# Side-chain substitutions in a minibinder against the ribonuclease P protein

The target was the protein component of ribonuclease P from Alphaproteobacteria, part of the enzyme that trims the 5′ ends of precursor tRNAs.

Target sequence: MTGRVETDVSDSGHQRSTRLKKRSQFLALASKGRKAPMPGLVLQALRRDDDGVARVGFTVTKKVGNSVVRNRTRRRLREAMRMVERETSLQGVDLVLIGRDGTRRRVFTDLVDDLRRALRKTDVIA

Starting design, an 89-residue helical minibinder: HNEELKRKFREILKKAKSVDEALDMADDLFEDTQDAYYDKVIATRQAAEAAGSEGARALAAAIIATLEKEWNSKLSTFISFFSYLESLQ

Structure prediction before any mutation:
């Protein structure tokens, strides 16, 4: 839990993403998805055949640190994704954001820029 | 390439007390293996950027292509192992 009792719903009218949870979905992204490793994260992206809401998974490897560090890193990735979702609706795509050693120390504005560049590189956004 | 990975799969099968535990251990190994691959790709790109020449960038691209081929082979082996474990449920 993020320690807050607020929803993550965008007030701009953009459709919010849901969580990607199944092993088969993560494996499909790793094997068939487009990949964009950036200094602050790795993005995996896989286009679906429907126009439903985006599904977003967040992974942080054990190497990043203890559970407190990993939860903070995951929260920073979620916040970066929320910033992008305020700019555009994401539909018909599954995404995994992978947190790594560099993620926790990356300046937040650079992390968001990394995510934007990764989304363009994988053709999720223009 | 895959002999070290297959040895680790055999260790999982020896140690796990259930299919669910084997799946959890395989998940951990998958994440660690994928992370090691991305570590190498990112480090290779950073080294080429630091060197700053077109020759360094061309060498990095060749190294990354090799790393990707090796990762795709391991990934195929992982997918087979996960399929095997799931068939036991």
């Amino acid at each position: 839990m993020t320690g807050r009792v607020e929803t993550d719903v965008s007030d701009s009218g953009h459709q919010r993403s849901t969580r990607l949870k199944k092993r088969s979905q993560f494996l499909a992204l790793a094997s068939k998805g487009r990949k964009a490793p950036m200094p602050g994260l790795v993005l995996q992206a896989l286009r679906r055949d429907d126009d439903g809401v985006a599904r977003v998974g967040f992974t942080v490897t054990k190497k990043v640190g203890n559970s407190v560090v990993r939860n903070r890193t995951r929260r920073r990735l979620r916040e970066a994704m929320r910033m992008v979702e305020r700019e555009t609706s994401l539909q018909g795509v599954d995404l995994v954001l992978i947190g790594r050693d560099g993620t926790r120390r990356r300046v937040f504005t650079d992390l968001v820029d990394d995510l934007r560049r990764a989304l363009r590189k994988t053709d999720v956004i223009a | 390439h895959n002999e070290e990975l297959k040895r680790k799969f055999r260790e999982i099968l020896k140690k796990a007390k259930s299919v669910d535990e084997a799946l959890d251990m395989a998940d951990d190994l998958f994440e660690d293996t994928q992370d090691a691959y991305y570590d190498k790709v990112i480090a290779t790109r950073q080294a080429a950027e630091a060197a700053g020449s077109e020759g360094a960038r061309a060498l990095a691209a060749a190294i990354i292509a090799t790393l990707e081929k090796e990762w795709n082979s391991k990934l195929s082996t992982f997918i087979s192992f996960f399929s095997y474990l799931e068939s036991l449920q």

The site on the target spanned a helix bearing Arg23, Leu27 and Ala30, a strand surface including Lys35, Pro37, Val42, Gln44 and Ile98, and a basic patch where Lys62, Lys63 and Arg100 lay near Thr61. The binder faced it with its second and third helices.

All structures and binding effects here, however believable, were computed and not measured. Each round made substitutions in the best binder so far, called the reference, and was compared with it.

## Round 1: p.Glu31Ile

The p.Glu31Ile variant ranked higher and became the reference. On the binder's second helix, Glu31 had only grazed target Thr61, whereas isoleucine packed against it. A branched hydrocarbon probably suited the threonine's methyl group better than a carboxylate did.

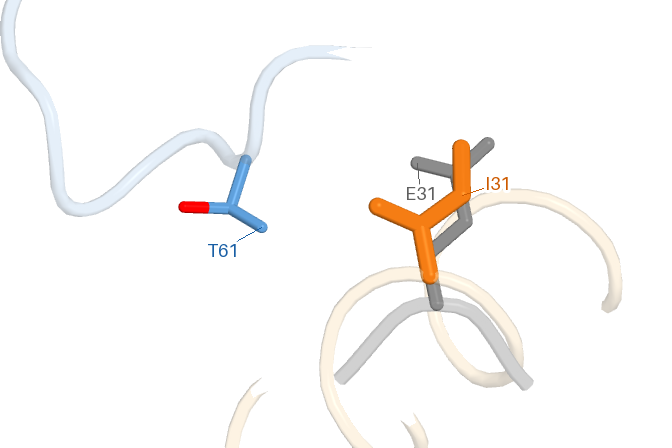
The p.Glu31Ile substitution beside target Thr61, with the old side chain gray, the new one orange and the target blue. Each close-up shows one of several predicted models, with close polar atoms joined by dashes; a bond that most other predictions lack is treated as absent in the text.

## Round 2: p.Phe82Val

With p.Phe82Val the ranking hardly moved, and the reference stayed. Phe82, on the binder's third helix, had rested against target Arg23 and Leu27; the smaller valine reached only Arg23. Binder Phe30 gained a contact with target Ala30, which may have offset the loss.

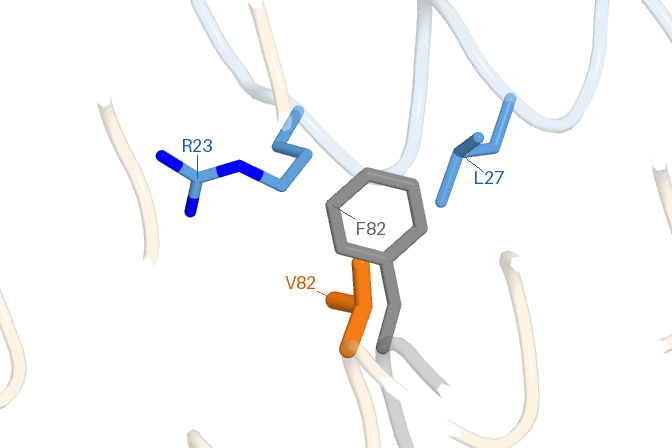
The p.Phe82Val substitution with target Arg23 and Leu27.

## Round 3: p.Leu23Glu/p.Ile31Ser

The modelled interface deteriorated with p.Leu23Glu/p.Ile31Ser. Binder Glu23 kept leucine's packing against target Arg23 and added a salt bridge, but binder Glu86 lost its own bridge to that arginine. Ser31 scarcely reached target Thr61. The pair apparently traded one salt bridge for another while giving up useful packing.

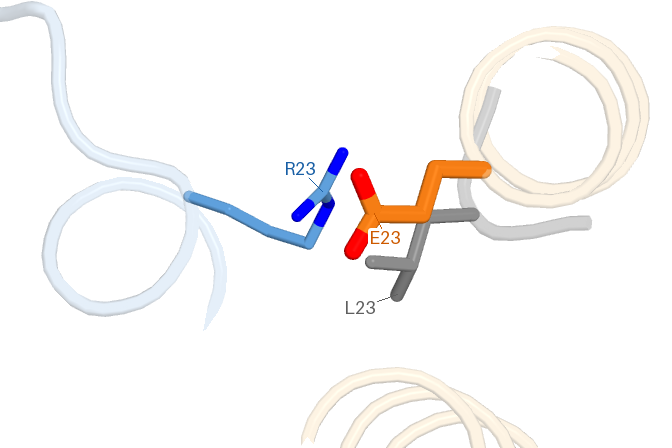
The p.Leu23Glu substitution next to target Arg23.

## Round 4: p.Tyr38Leu/p.Phe82Tyr

The p.Tyr38Leu/p.Phe82Tyr pair ranked lower. Binder Tyr38 had covered target Pro37, Val42 and Ile98 and hydrogen-bonded to target Gln44. Leucine retained only the Val42 contact, and binder Gln34 also lost its bond to Gln44. Since Tyr82 kept phenylalanine's contacts, position 38 was the likelier cause, though it was not tested alone.

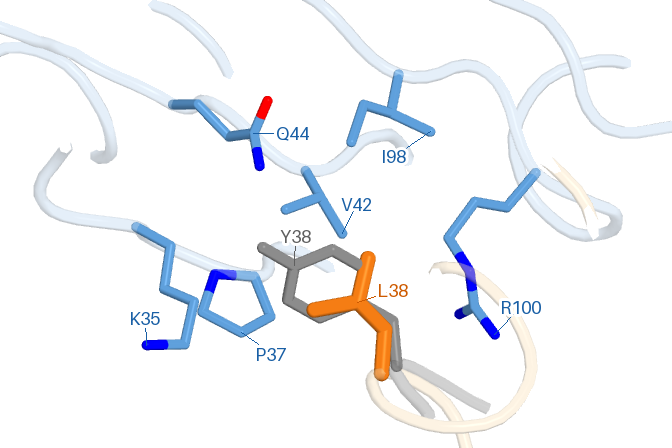
The p.Tyr38Leu substitution among target Pro37, Val42, Gln44 and Ile98.

## Round 5: p.Leu23Trp/p.Gln34Phe

Introducing p.Leu23Trp/p.Gln34Phe gave a design that ranked far lower. It could not be placed reliably on the target, so its contacts were unknown. In the reference, binder Leu23 had leaned on target Arg23, and binder Gln34 had hydrogen-bonded to target Gln44. Phenylalanine could not supply that bond, and either ring might have crowded the interface.

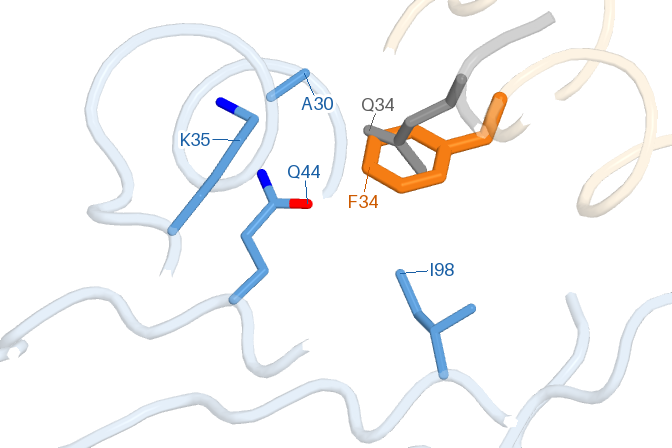
The p.Gln34Phe substitution with target Ala30, Lys35, Gln44 and Ile98.

## Round 6: p.Arg45Met/p.Phe78Leu

The modelled interface improved with p.Arg45Met/p.Phe78Leu, and both substitutions were carried forward. Binder Arg45 had brushed target Pro37, while Met45 made no consistent contact, nor did either residue at position 78. Elsewhere, binder Phe30 settled against target Ala30. Contacts at the substituted positions did not explain the gain; a change in the binder's own packing was one possibility.

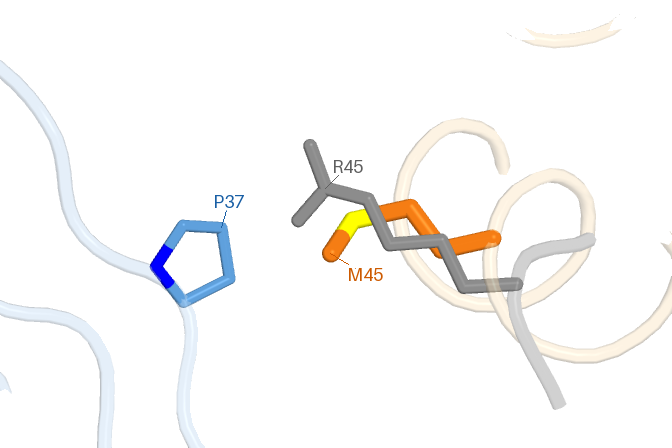
The p.Arg45Met substitution near target Pro37.

## Round 7: p.Ile31Lys/p.Asp39Glu

With p.Ile31Lys/p.Asp39Glu, the modelled interface deteriorated sharply. The binder adopted a different pose, in which position 31 had left target Thr61 for Val107. Binder Asp39 had formed salt bridges with target Lys63 and Arg100, but Glu39 found no lasting partner. The basic patch may have repelled the lysine, or the longer acid may have fitted poorly.

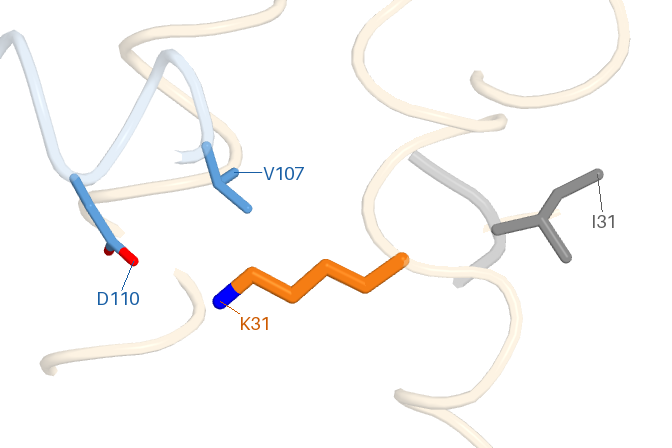
The p.Ile31Lys substitution with target Val107 and Asp110, the old binder superimposed on the new pose.

## Round 8: p.Gln34Trp/p.Tyr38Met

The p.Gln34Trp/p.Tyr38Met variant ranked far below the reference. Trp34 lay against target Val42, Ile98 and Arg100, and Met38 against Val42 and Arg100, but neither kept its predecessor's hydrogen bond to target Gln44. Binder Leu23 also parted from target Arg23. Nonpolar bulk seemed a poor replacement for polar partners to Gln44.

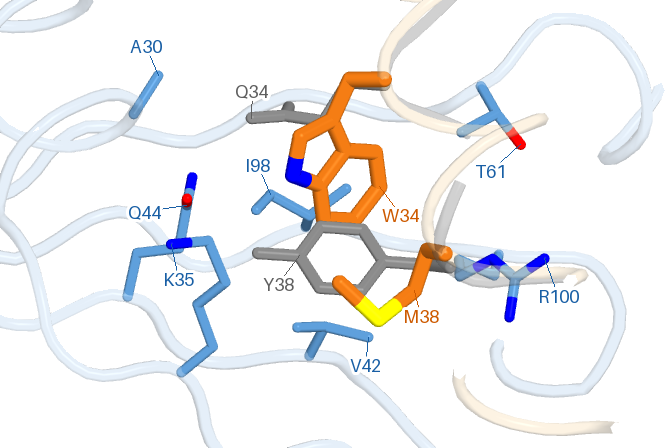
The p.Gln34Trp/p.Tyr38Met pair with target Val42, Gln44, Ile98 and Arg100.

## Round 9: p.Ile79Leu/p.Phe82Ile

After p.Ile79Leu/p.Phe82Ile the ranking was essentially unchanged, so neither was kept. Both binder positions still touched target Leu27, although position 82 lost target Arg23. Target Arg100 gained packing from binder Ile42 but lost its salt bridge to binder Asp35, while binder Tyr38 and Leu75 slipped off target Lys35 and Ala30, respectively. Leu27 appeared to accept various hydrophobic shapes.

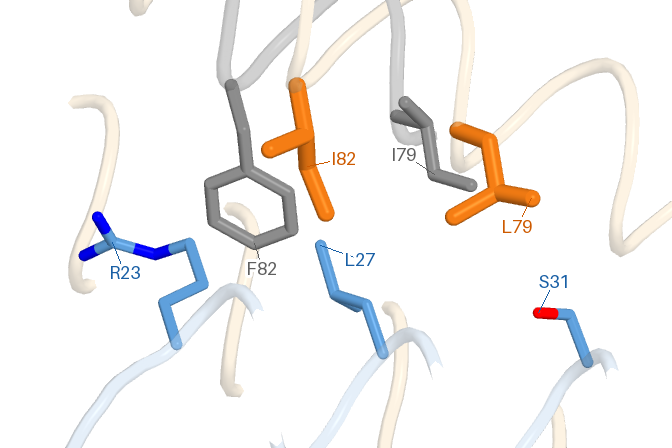
The p.Ile79Leu/p.Phe82Ile pair beside target Arg23, Leu27 and Ser31.

## Round 10: p.Met45Arg

The reversion p.Met45Arg ranked about level with the reference, which retained methionine. Met45 had no regular target partner, and arginine brought its positive charge near target Lys121 without evident cost. This suggested that the gain in round 6 owed more to p.Phe78Leu.

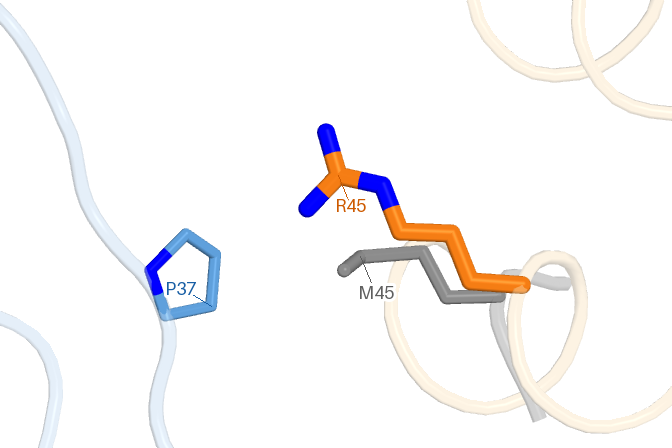
The p.Met45Arg substitution near target Pro37.

## Round 11: p.Asp35Gly/p.Thr77Leu

Combining p.Asp35Gly/p.Thr77Leu improved the modelled interface and set a new reference. Binder Asp35 had packed against target Thr61 and paired with target Lys63 and Arg100; glycine merely skimmed Thr61. However, binder Asp32 gained a hydrogen bond to the backbone of target Lys62, and binder Ile42 met Arg100.

Removing a side chain may have let the helix sit closer. Position 77 had no stable target contact before or after, but leucine favors helices more than threonine does, so either substitution could have contributed.

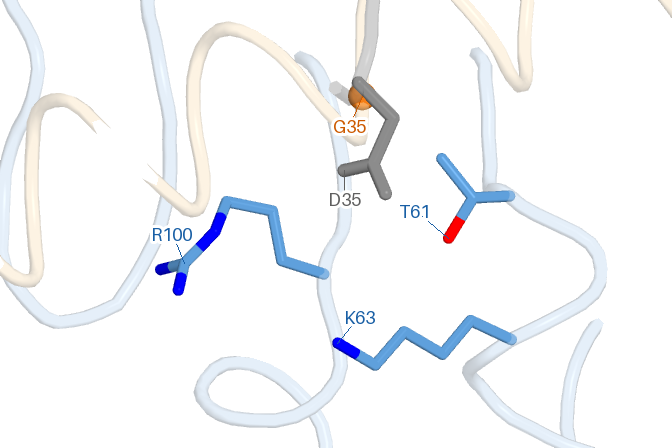
The p.Asp35Gly substitution facing target Thr61, Lys63 and Arg100.

## Round 12: p.Phe30Trp/p.Tyr38Ile

A large deterioration of the modelled interface followed p.Phe30Trp/p.Tyr38Ile. Binder Trp30 kept target Leu27 but exchanged Ala30 for Phe26. Of tyrosine's target partners, Lys35, Val42, Gln44 and Ile98, Ile38 held only Val42. Binder Gln34 also lost target Gln44, and binder Ile79 lost Leu27. The echo of round 4 implicated position 38 without clearing the tryptophan.

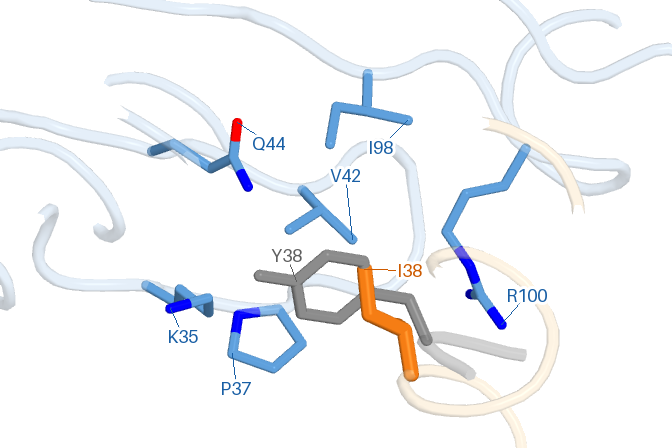
The p.Tyr38Ile substitution among target Lys35, Val42, Gln44 and Ile98.

## Round 13: p.Tyr37Gln/p.Ile42Leu

The design carrying p.Tyr37Gln/p.Ile42Leu ranked much lower. No dependable binding arrangement emerged for it. Previously, binder Tyr37 had made glancing contact with target Lys35, and binder Ile42 had sat against target Pro37 and Arg100. Isoleucine's shape or tyrosine's support of the fold might have mattered, but these contacts did not explain so large a drop.

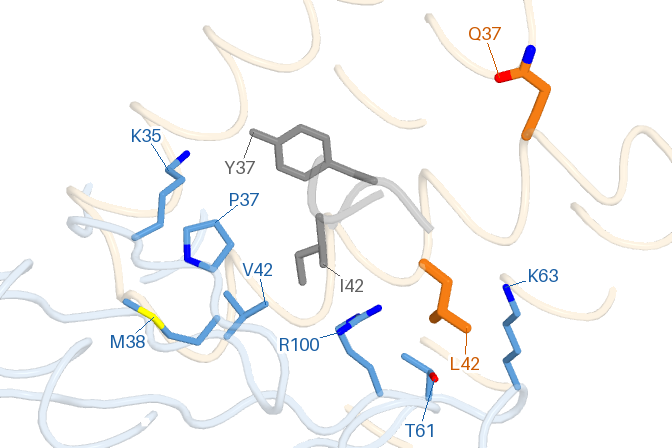
The p.Tyr37Gln/p.Ile42Leu variant overlaid on the earlier pose, with target Lys35, Pro37 and Arg100.

## Round 14: p.Met45Leu/p.Phe82Leu

With p.Met45Leu/p.Phe82Leu, the design ranked lower. Position 45 lightly touched target Pro37 before and after, and Leu82 preserved packing against target Arg23 and Leu27. The only loss lay elsewhere, between binder Ile31 and target Thr59, leaving the cause unclear.

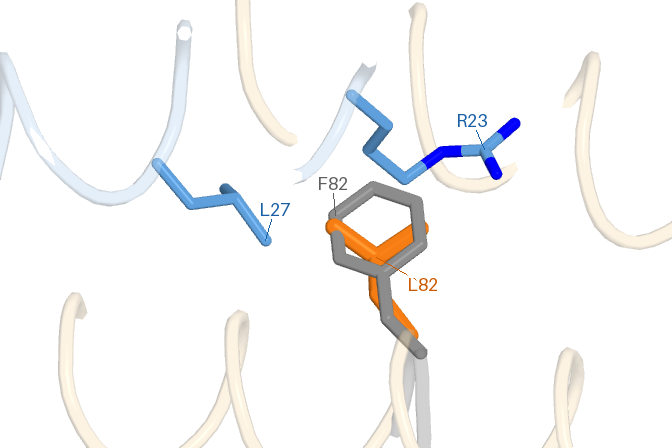
The p.Phe82Leu substitution with target Arg23 and Leu27.

## Round 15: p.Glu68Asp/p.Phe82Val

The ranking held roughly steady with p.Glu68Asp/p.Phe82Val, and the reference stood. Shortening binder Glu68 removed its salt bridge to target Lys35, suggesting that this pairing was dispensable. Val82 this time kept both of phenylalanine's target partners, Arg23 and Leu27, and binder Asp27 added packing against Arg23.

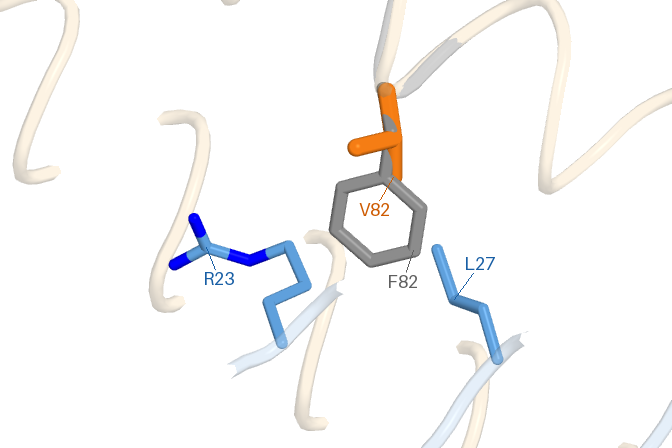
The p.Phe82Val substitution beside target Arg23 and Leu27.

## Round 16: p.Leu23Lys/p.Gln46Ser

The p.Leu23Lys/p.Gln46Ser variant ranked about even with the reference and was not adopted. Like leucine, binder Lys23 packed against target Arg23, despite their shared charge, perhaps because the binder's nearby acids softened the repulsion. Ser46 gave up only glutamine's faint contact with target Pro39.

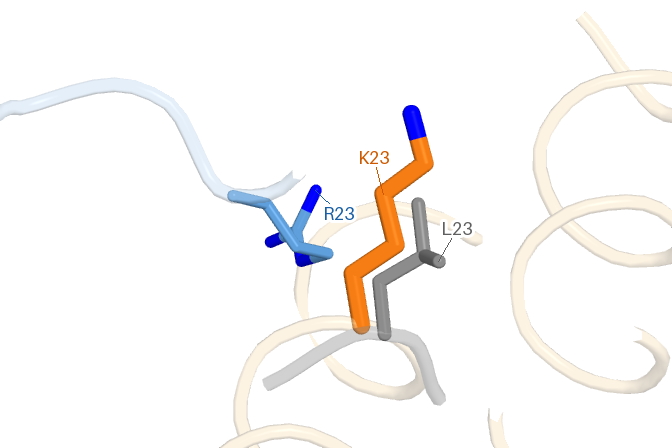
The p.Leu23Lys substitution next to target Arg23.

## The best design and what the predictions favored

The round 11 design was best overall. It carried p.Glu31Ile/p.Asp35Gly/p.Arg45Met/p.Thr77Leu/p.Phe78Leu, ranked far higher than the start and had a confidently predicted interface.

Final sequence: HNEELKRKFREILKKAKSVDEALDMADDLFIDTQGAYYDKVIATMQAAEAAGSEGARALAAAIIATLEKEWNSKLSLLISFFSYLESLQ

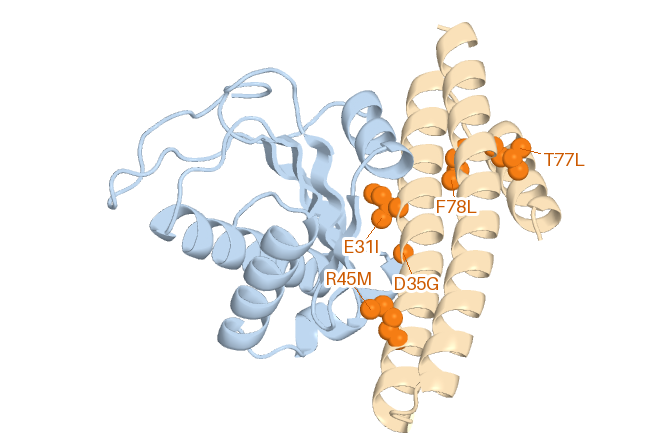
The final complex, with the target pale blue, the binder pale orange and side chains that differ from the start as orange spheres.

The predictions favored a second helix that combined packing with hydrogen bonding. Binder Tyr38 covered target Val42 and Ile98 and, with binder Gln34, bonded to target Gln44. Around them, the favored binder placed hydrophobic Ile31 on target Thr59 and Thr61, Ile42 on target Pro37 and Arg100, and Phe30, Leu75, Ile79 and Phe82 along the target helix. Position 82 tolerated valine. Gly35 with Leu77, and probably Leu78, helped despite little direct contact.

Acidic binder residues met the target's positive charges: Asp27 and Glu86 at Arg23, Asp28 at Lys62, and Asp39 at Lys63 and Arg100. Not every salt bridge was needed, as positions 35 and 68 suggested.

The predictions argued against charged or small polar residues at binder position 31, aromatic bulk at 34, aliphatic replacements for Tyr38, and changing Tyr37 and Ile42 together. Most of those warnings came from paired substitutions, so the most consistent lesson was to preserve both the packing on the target's strands and the hydrogen bonds to its Gln44.